# Mutations at the ApaG Interface, Round by Round

The target is the protein ApaG, from Pseudomonadota.

Target sequence: MSAGVRVEVHVKPEYAEVHSDPGNRRYLFIYHVSIYNAGTVSVQLLSRYWQISDADGRVEEVQGDGVVGQQPVIAAGQAFYYHSFCVLETPVGCMQGSYRMSRPDDGEVFDVPIAAFTLAVPGSLN
Starting binder sequence: EEEERRRERLRRLLPIVRSRLRYFNEYYDEDDEDYENFVKYIIDFVLRYFGEDGLRAILRAFV

The two are predicted to dock like this:
């Protein structure tokens, strides 16, 4: 556990009907991410990891540097916001993952979990 | 071989799309017609040359 670090991740997905095509098994979701540094020291986002699953049991993984081309440094008490998208072949699925971060002051590296959240076309969950 | 040429085109396209996505994340207005047109253009372009499977692969890179 890194001293002075407390990072809170909140994600809000939404279905992008305009860019989806269910007839071709394309269900596009936009997800909005808030990364709040509730700790007492700055943190820097280095990389992201996502595990993506759908209603047919398919699982895919994504690993990459930064988010949306950035490796933001987030000061204590501040938040970084971004949005991105995810495509599924089913109207329901799930994302979860983690961010690899560091403390710029001493270079200590740590992971911040991203709790699982559901991607669903409105009405598909009843 | 044809698959390798497709992969090379994707490699060249991805940095351009990534740069534009960063721009829209920094200056995004939810009613921004330029953003919606950009997204539609990329989808239509990729579908035309790479099909649904190609589109899925490209969109995965930007998760």
């Amino acid at each position: 556990m890194s001293a002075g670090v407390r990072v809170e991740v909140h994600v809000k997905p939404e279905y992008a009907e305009v860019h989806s095509d269910p007839g071709n098994r394309r269900y596009l979701f936009i997800y909005h991410v808030s990364i709040y540094n509730a700790g007492t020291v700055s943190v820097q986002l280095l990389s992201r990891y996502w595990q993506i699953s759908d209603a047919d049991g398919r699982v895919e993984e994504v690993q990459g540097d930064g988010v949306v081309g950035q490796q933001p440094v987030i000061a204590a008490g501040q938040a970084f916001y971004y949005h991105s998208f995810c495509v599924l072949e089913t109207p329901v699925g799930c994302m979860q993952g983690s961010y690899r971060m560091s403390r710029p002051d001493d270079g200590e590296v740590f992971d911040v979990p991203i709790a699982a959240f559901t991607l669903a076309v409105p009405g598909s969950l009843n | 071989e044809e698959e390798e040429r497709r992969r090379e085109r994707l490699r060249r396209l991805l940095p351009i799309v990534r740069s534009r996505l960063r721009y829209f994340n920094e200056y995004y207005d939810e009613d921004d017609e330029d953003y919606e047109n950009f997204v539609k253009y990329i989808i239509d372009f990729v579908l035309r040359y790479f099909g649904e499977d190609g589109l899925r692969a490209i969109l995965r890179a930007f998760v």

Everything said here about binding, structures and outcomes alike, comes from computational prediction, not from measurement.

## Round 1: F62P

Tell me whether F62P, made on the starting binder, affects how the binder binds the target.

Prediction: It seems to: binding weakens. The starting binder stays the running best.

F62 sits in the binder's helix 3, where its side chain rests on target F85 and its backbone hydrogen-bonds to target S84. With P62, the model no longer places the binder with confidence. A likely reason is that proline disrupts helices and cannot donate a backbone hydrogen bond.

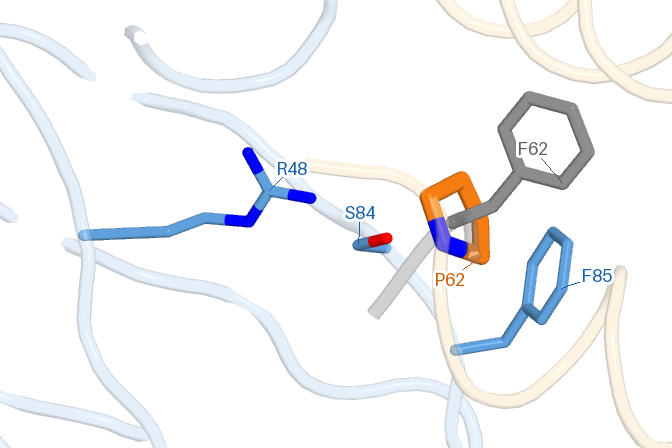
Close-up of F62P laid onto the earlier pose, with the old side chain gray, the new one orange, and target residues R48, S84 and F85 blue. Throughout, dashed lines are the polar contacts of just the one model drawn; the text goes by what most predictions agree on, which may be fewer bonds.

## Round 2: N25R, L47I and L59E

Tell me whether N25R, L47I and L59E together leave the binder binding the target better or worse than the running best.

Prediction: Worse. None of the three is kept.

In helix 1, N25 lies against target V68, Y82 and H83 and hydrogen-bonds to H83, including its backbone. L47, in helix 2, only grazes target R26. L59, in helix 3, covers target F85 and V87. The triple mutant has no reliable predicted placement. E59 would bring a negative charge to nonpolar neighbors, which may hurt, but the round cannot separate the three mutations.

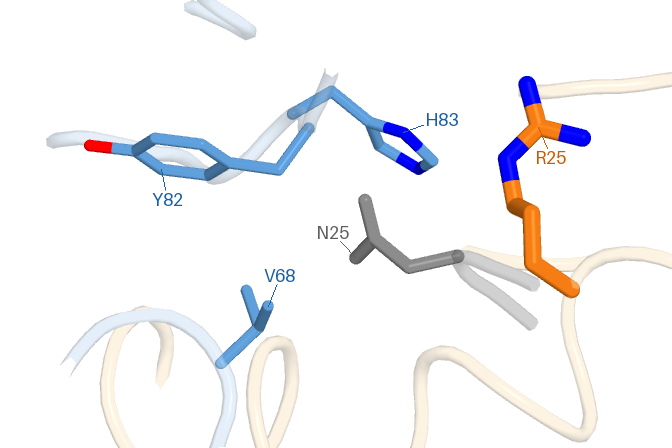
Close-up of N25R laid onto the earlier pose, with target residues V68, Y82 and H83.

## Round 3: E52R

Kindly let me know what you would expect E52R to do to the strength of binding, if anything.

Prediction: Probably strengthen it. R52 joins the running best.

E52, in helix 3, pairs with target R26 and touches N24, but lies near the like-charged D21. R52 instead forms a salt bridge with target E89. Elsewhere, binder Y35 and E36 gain contact with target I30, while V39 and I43 lose H19 and L55 loses R26. Since one salt bridge replaces another, the contacts only partly explain the gain; relief from D21 may contribute.

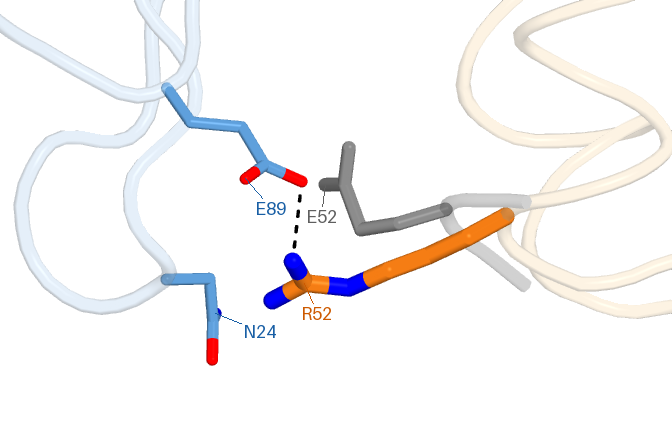
Close-up of E52R, with the old binder laid onto the new pose and target residues N24 and E89.

## Round 4: Y35F

What's Y35F likely to do to binding?

Prediction: Likely enhance it. F35 is carried forward.

Residue 35, in helix 2, touches target I30, H83 and S84 both before and after. The mutation removes only a hydroxyl, and no hydrogen bond to the target is lost with it. The inference is that the aromatic ring does the work here, and the polar group adds nothing useful. Nearby, binder L21 also gains contact with target V68.

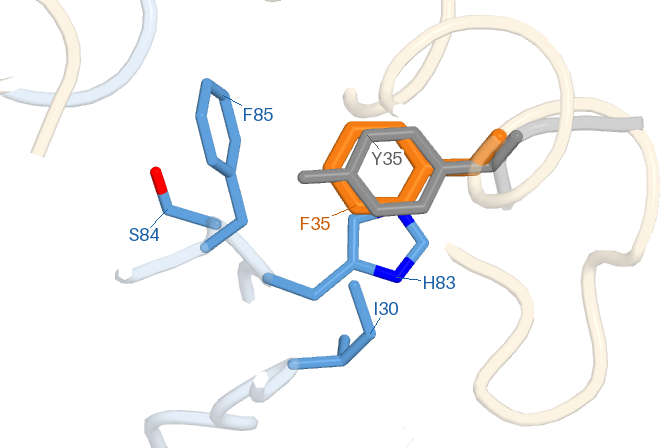
Close-up of Y35F, with target residues I30, H83, S84 and F85.

## Round 5: R22Y and R60L

Tell me whether R22Y and R60L together affect how the binder binds the target.

Prediction: They seem to: binding weakens. Both arginines stay.

In helix 1, R22 hydrogen-bonds to the backbone of target G69 and lies against G69 and Q70; Y22 keeps G69 and reaches V68, without the hydrogen bond. In helix 3, R60 has a salt bridge with target E60 and a hydrogen bond to the backbone of V87. L60 keeps only packing, against E60 and V62. Leucine cannot replace those polar links, a plausible cost, though the two mutations are not tested apart.

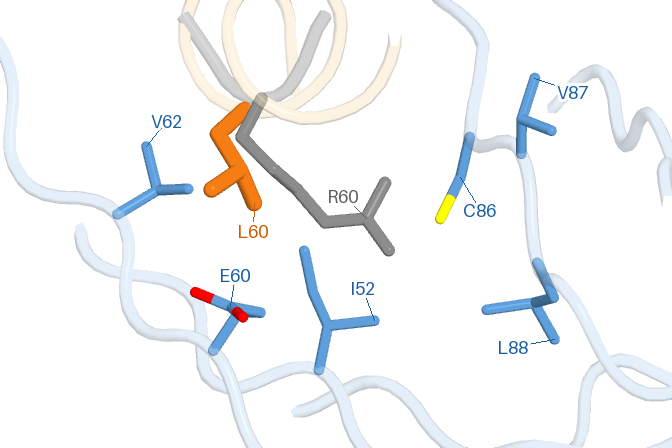
Close-up of R60L, with target residues I52, E60, V62, C86, V87 and L88.

## Round 6: F35L

Tell me whether F35L leaves the binder binding the target better or worse than the running best.

Prediction: Worse, and by a large margin. F35 stays.

F35 lies against target I30, H83 and S84. With L35, the model loses its confident placement of the binder altogether. Leucine is nonpolar too, so greasiness alone does not seem to be enough; the likely loss is the flat aromatic ring.

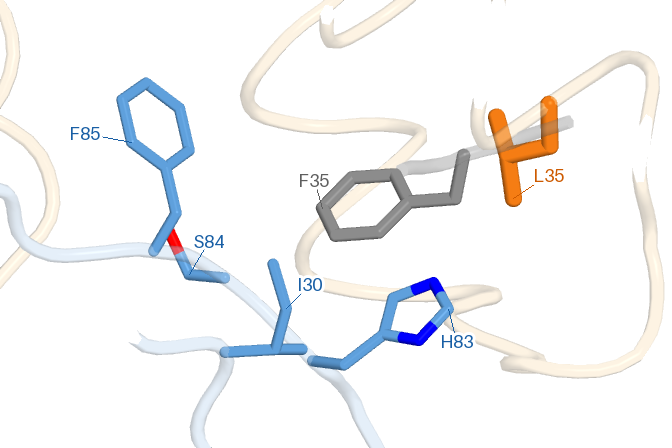
Close-up of F35L laid onto the earlier pose, with target residues I30, H83, S84 and F85.

## Round 7: R56H

Kindly let me know what you would expect R56H to do to the strength of binding, if anything.

Prediction: Probably nothing. The running best keeps R56.

In helix 3, R56 forms salt bridges with target E60 and E89 but sits near the like-charged R58. H56 keeps a hydrogen bond to E60, while binder I43 loses contact with target V87. Losing the salt bridges may be offset by easing the repulsion from R58.

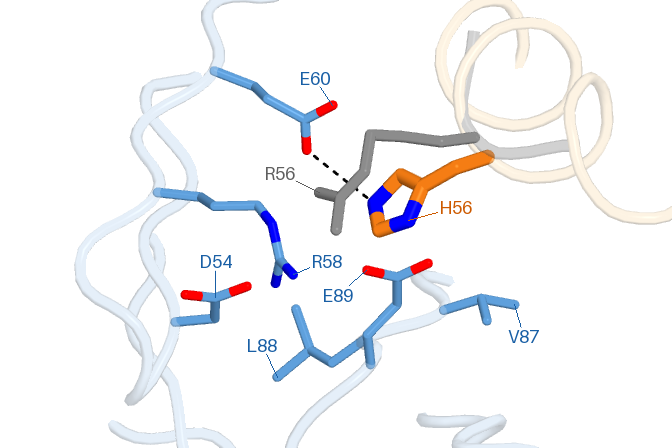
Close-up of R56H, with target residues D54, R58, E60, V87, L88 and E89.

## Round 8: N25F, F35L and N37F

What's the combination of N25F, F35L and N37F likely to do to binding?

Prediction: Likely diminish it, severely. All three are dropped.

N25 touches target V68 and Y82 and hydrogen-bonds to the backbone of H83. F35 covers I30, H83 and S84, and N37, in helix 2, hydrogen-bonds to H19. The new side chains get no trustworthy placement. F35L alone already brings a large predicted loss, so it could account for this one; the effects of N25F and N37F remain unknown.

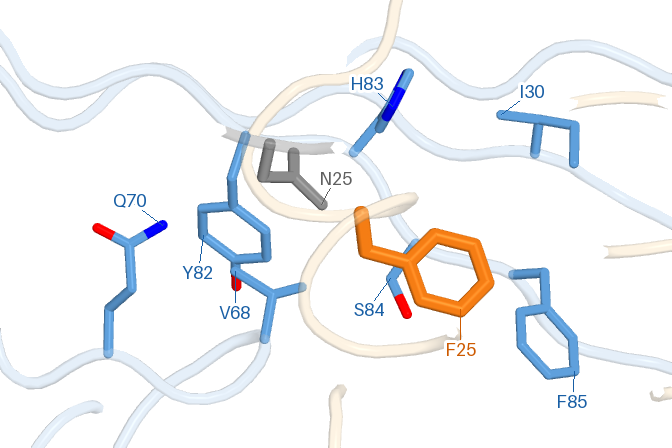
Close-up of N25F laid onto the earlier pose, with target residues I30, V68, Q70, Y82, H83, S84 and F85.

## Round 9: F62L

Tell me whether F62L affects how the binder binds the target.

Prediction: It seems to: binding improves. L62 enters the running best.

F62 lies on target F85, with its backbone hydrogen-bonded to S84. L62 makes only light contact with R48, S84 and F85, yet binder L21 and L59 both gain contact with F85. Perhaps the smaller side chain leaves them room. There are losses too: L55 leaves target R26, and V63 leaves W50.

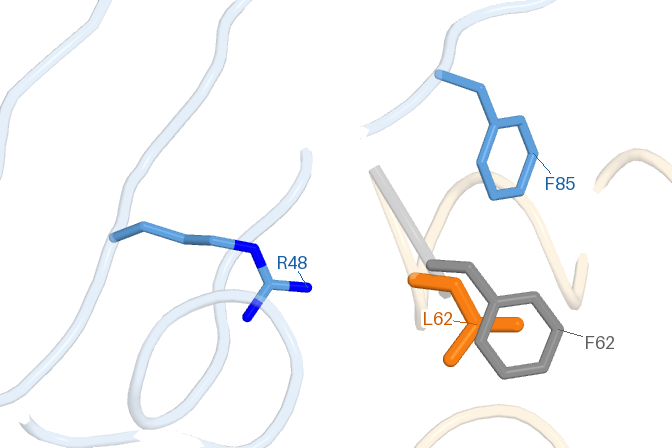
Close-up of F62L, with target residues R48 and F85.

## Round 10: E36A

Tell me whether E36A leaves the binder binding the target better or worse than the running best.

Prediction: Neither; binding looks about equal. E36 stays for now.

In helix 2, E36 touches target I30 but lies near the like-charged E14. A36 touches H19 instead. Removing the repulsion may balance the lost contact with I30 and other small losses, such as binder Y28 leaving target Y81.

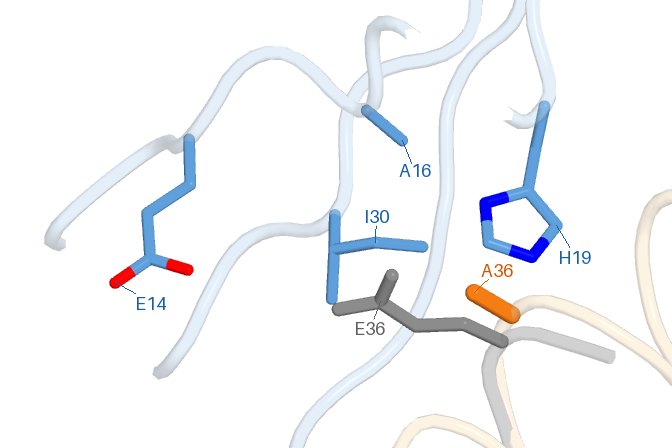
Close-up of E36A, with target residues E14, A16, H19 and I30.

## Round 11: R18F

Kindly let me know what you would expect R18F to do to the strength of binding, if anything.

Prediction: Probably weaken it. R18 stays.

In helix 1, R18 lies against target G69. F18 covers G69 and V68, so it gains local contact. Around it, however, binder L21 loses target F85 and R22 loses its hydrogen bond to the backbone of G69. The bulky ring may disturb these neighbors.

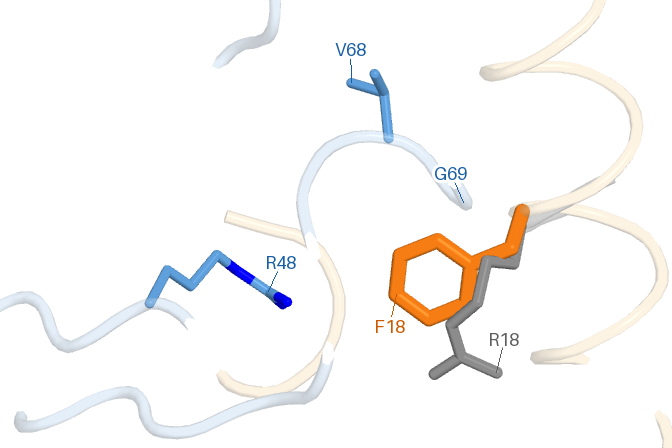
Close-up of R18F, with target residues R48, V68 and G69.

## Round 12: D29T and L59Y

What's the pair D29T and L59Y likely to do to binding?

Prediction: Likely diminish it. Neither is kept.

Loop residue 29 barely meets target H83 either way. L59 covers F85 and V87; Y59 touches V62, F85 and C86 and hydrogen-bonds to the backbone of V87. Despite these new contacts, binder L21 loses F85 and V63 loses I52. Tyrosine's bulk may push neighbors aside, but the pair is not separated.

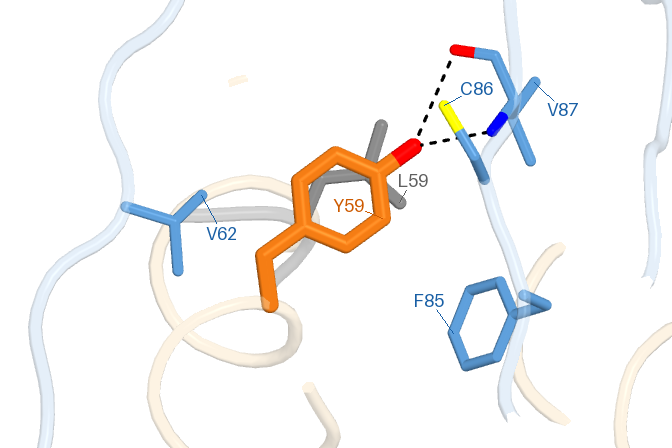
Close-up of L59Y, with target residues V62, F85, C86 and V87.

## Round 13: R22K and L59Q

Tell me whether R22K and L59Q together affect how the binder binds the target.

Prediction: They seem to: binding improves. Both are carried forward.

K22 still lies against target G69 and Q70 but gives up its hydrogen bonds to V68 and G69. Q59 loses F85, keeps V87, and hydrogen-bonds to E60 and to the backbone of V87. An uncharged polar side chain plausibly suits this mixed spot, though the credit cannot be divided between the two mutations.

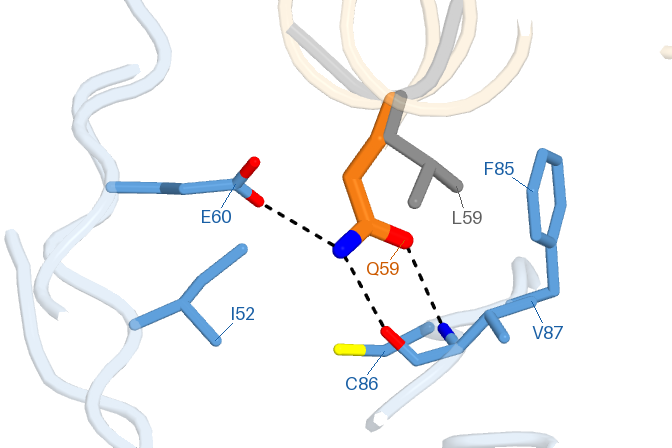
Close-up of L59Q, with target residues I52, E60, F85, C86 and V87.

## Round 14: D32Y

Tell me whether D32Y leaves the binder binding the target better or worse than the running best.

Prediction: Worse. D32 stays.

Loop residue D32 barely meets target H83. Y32 hydrogen-bonds to E14 and H32 and rests on I30, H32 and H83, while the backbone of binder F24 loses its hydrogen bond to H83. The contacts do not explain the result: the tyrosine gains more than is visibly lost.

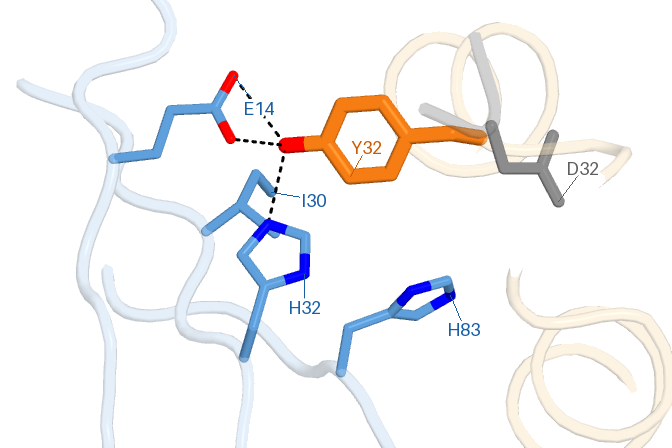
Close-up of D32Y, with target residues E14, I30, H32 and H83.

## Round 15: D29T, E36A and R52E

Kindly let me know what you would expect D29T, E36A and R52E together to do to the strength of binding, if anything.

Prediction: Probably strengthen it. All three enter the running best, returning position 52 to glutamate.

T29, like D29, barely meets target H83. A36 trades I30 and the nearby like charge of E14 for contact with H19. E52 gives up the salt bridge with E89 and now sits near that like charge, but also escapes repulsion from R25. The contacts give no clear reason for the gain, and no single mutation can claim it.

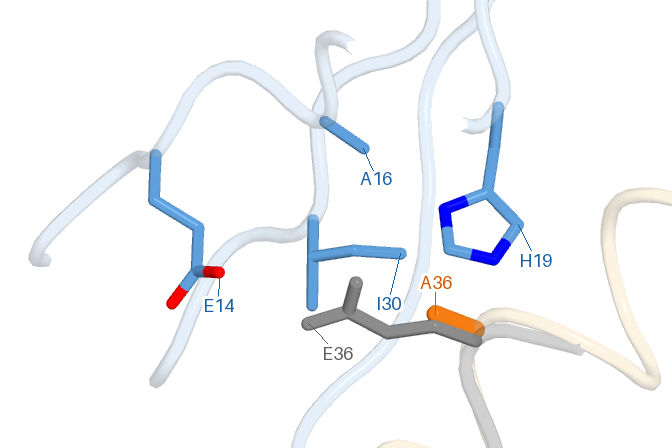
Close-up of E36A, with target residues E14, A16, H19 and I30.

## Round 16: R18M and E52R

What's the pair R18M and E52R likely to do to binding?

Prediction: Likely nothing. The running best keeps R18 and E52.

M18 touches target V68 as well as G69. R52 regains the salt bridge with E89 and hydrogen-bonds to the backbone of N24. Meanwhile, binder E30 loses its salt bridge with target K12, and I43 loses L28. These gains and losses may cancel.

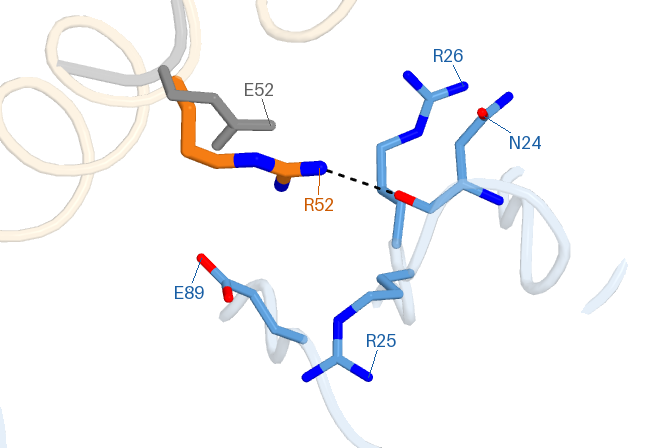
Close-up of E52R, with target residues N24, R25, R26 and E89.

## The Final Design

The overall best is the design from round 15, predicted to bind far better than the starting binder, with a confident modelled interface.

Final binder sequence: EEEERRRERLRRLLPIVRSRLKYFNEYYTEDDEDFANFVKYIIDFVLRYFGEDGLRAIQRALV

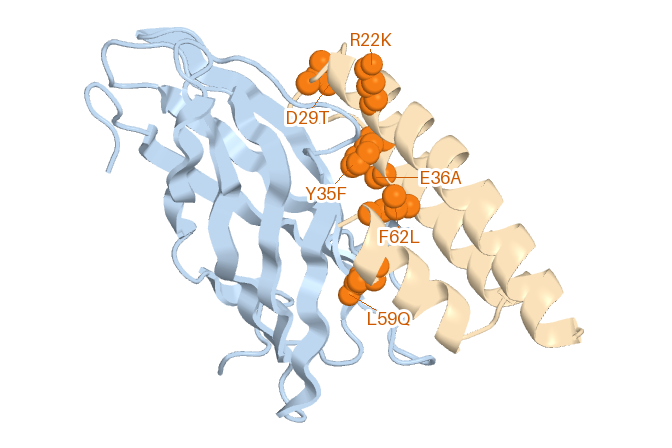
The whole final complex, with the target pale blue, the binder pale orange, and side chains that differ from the start as orange spheres.

## What ApaG Wants from a Binder

The clearest lesson is at position 35. The predictions favor an aromatic, nonpolar side chain against target I30, H83 and S84: phenylalanine beats tyrosine, and leucine fails badly.

At position 62, beside target F85, they favor leucine over phenylalanine and disfavor proline. At 59, near E60 and V87, glutamine appears in a winning pair, while glutamate and tyrosine appear in losing groups; uncharged and polar looks promising, not proven. N25, which hydrogen-bonds to the backbone of H83, is worth keeping, though its replacements were never tested alone.

Arginine at 18 and aspartate at 32 are favored over bulky aromatics. Position 56 accepts arginine or histidine near E60, and 36 accepts glutamate or alanine. Position 52 gives no steady rule on charge. Above all, avoid judging a mutation by its new contacts alone: F18 and Y32 both gain them, and both are predicted to weaken binding.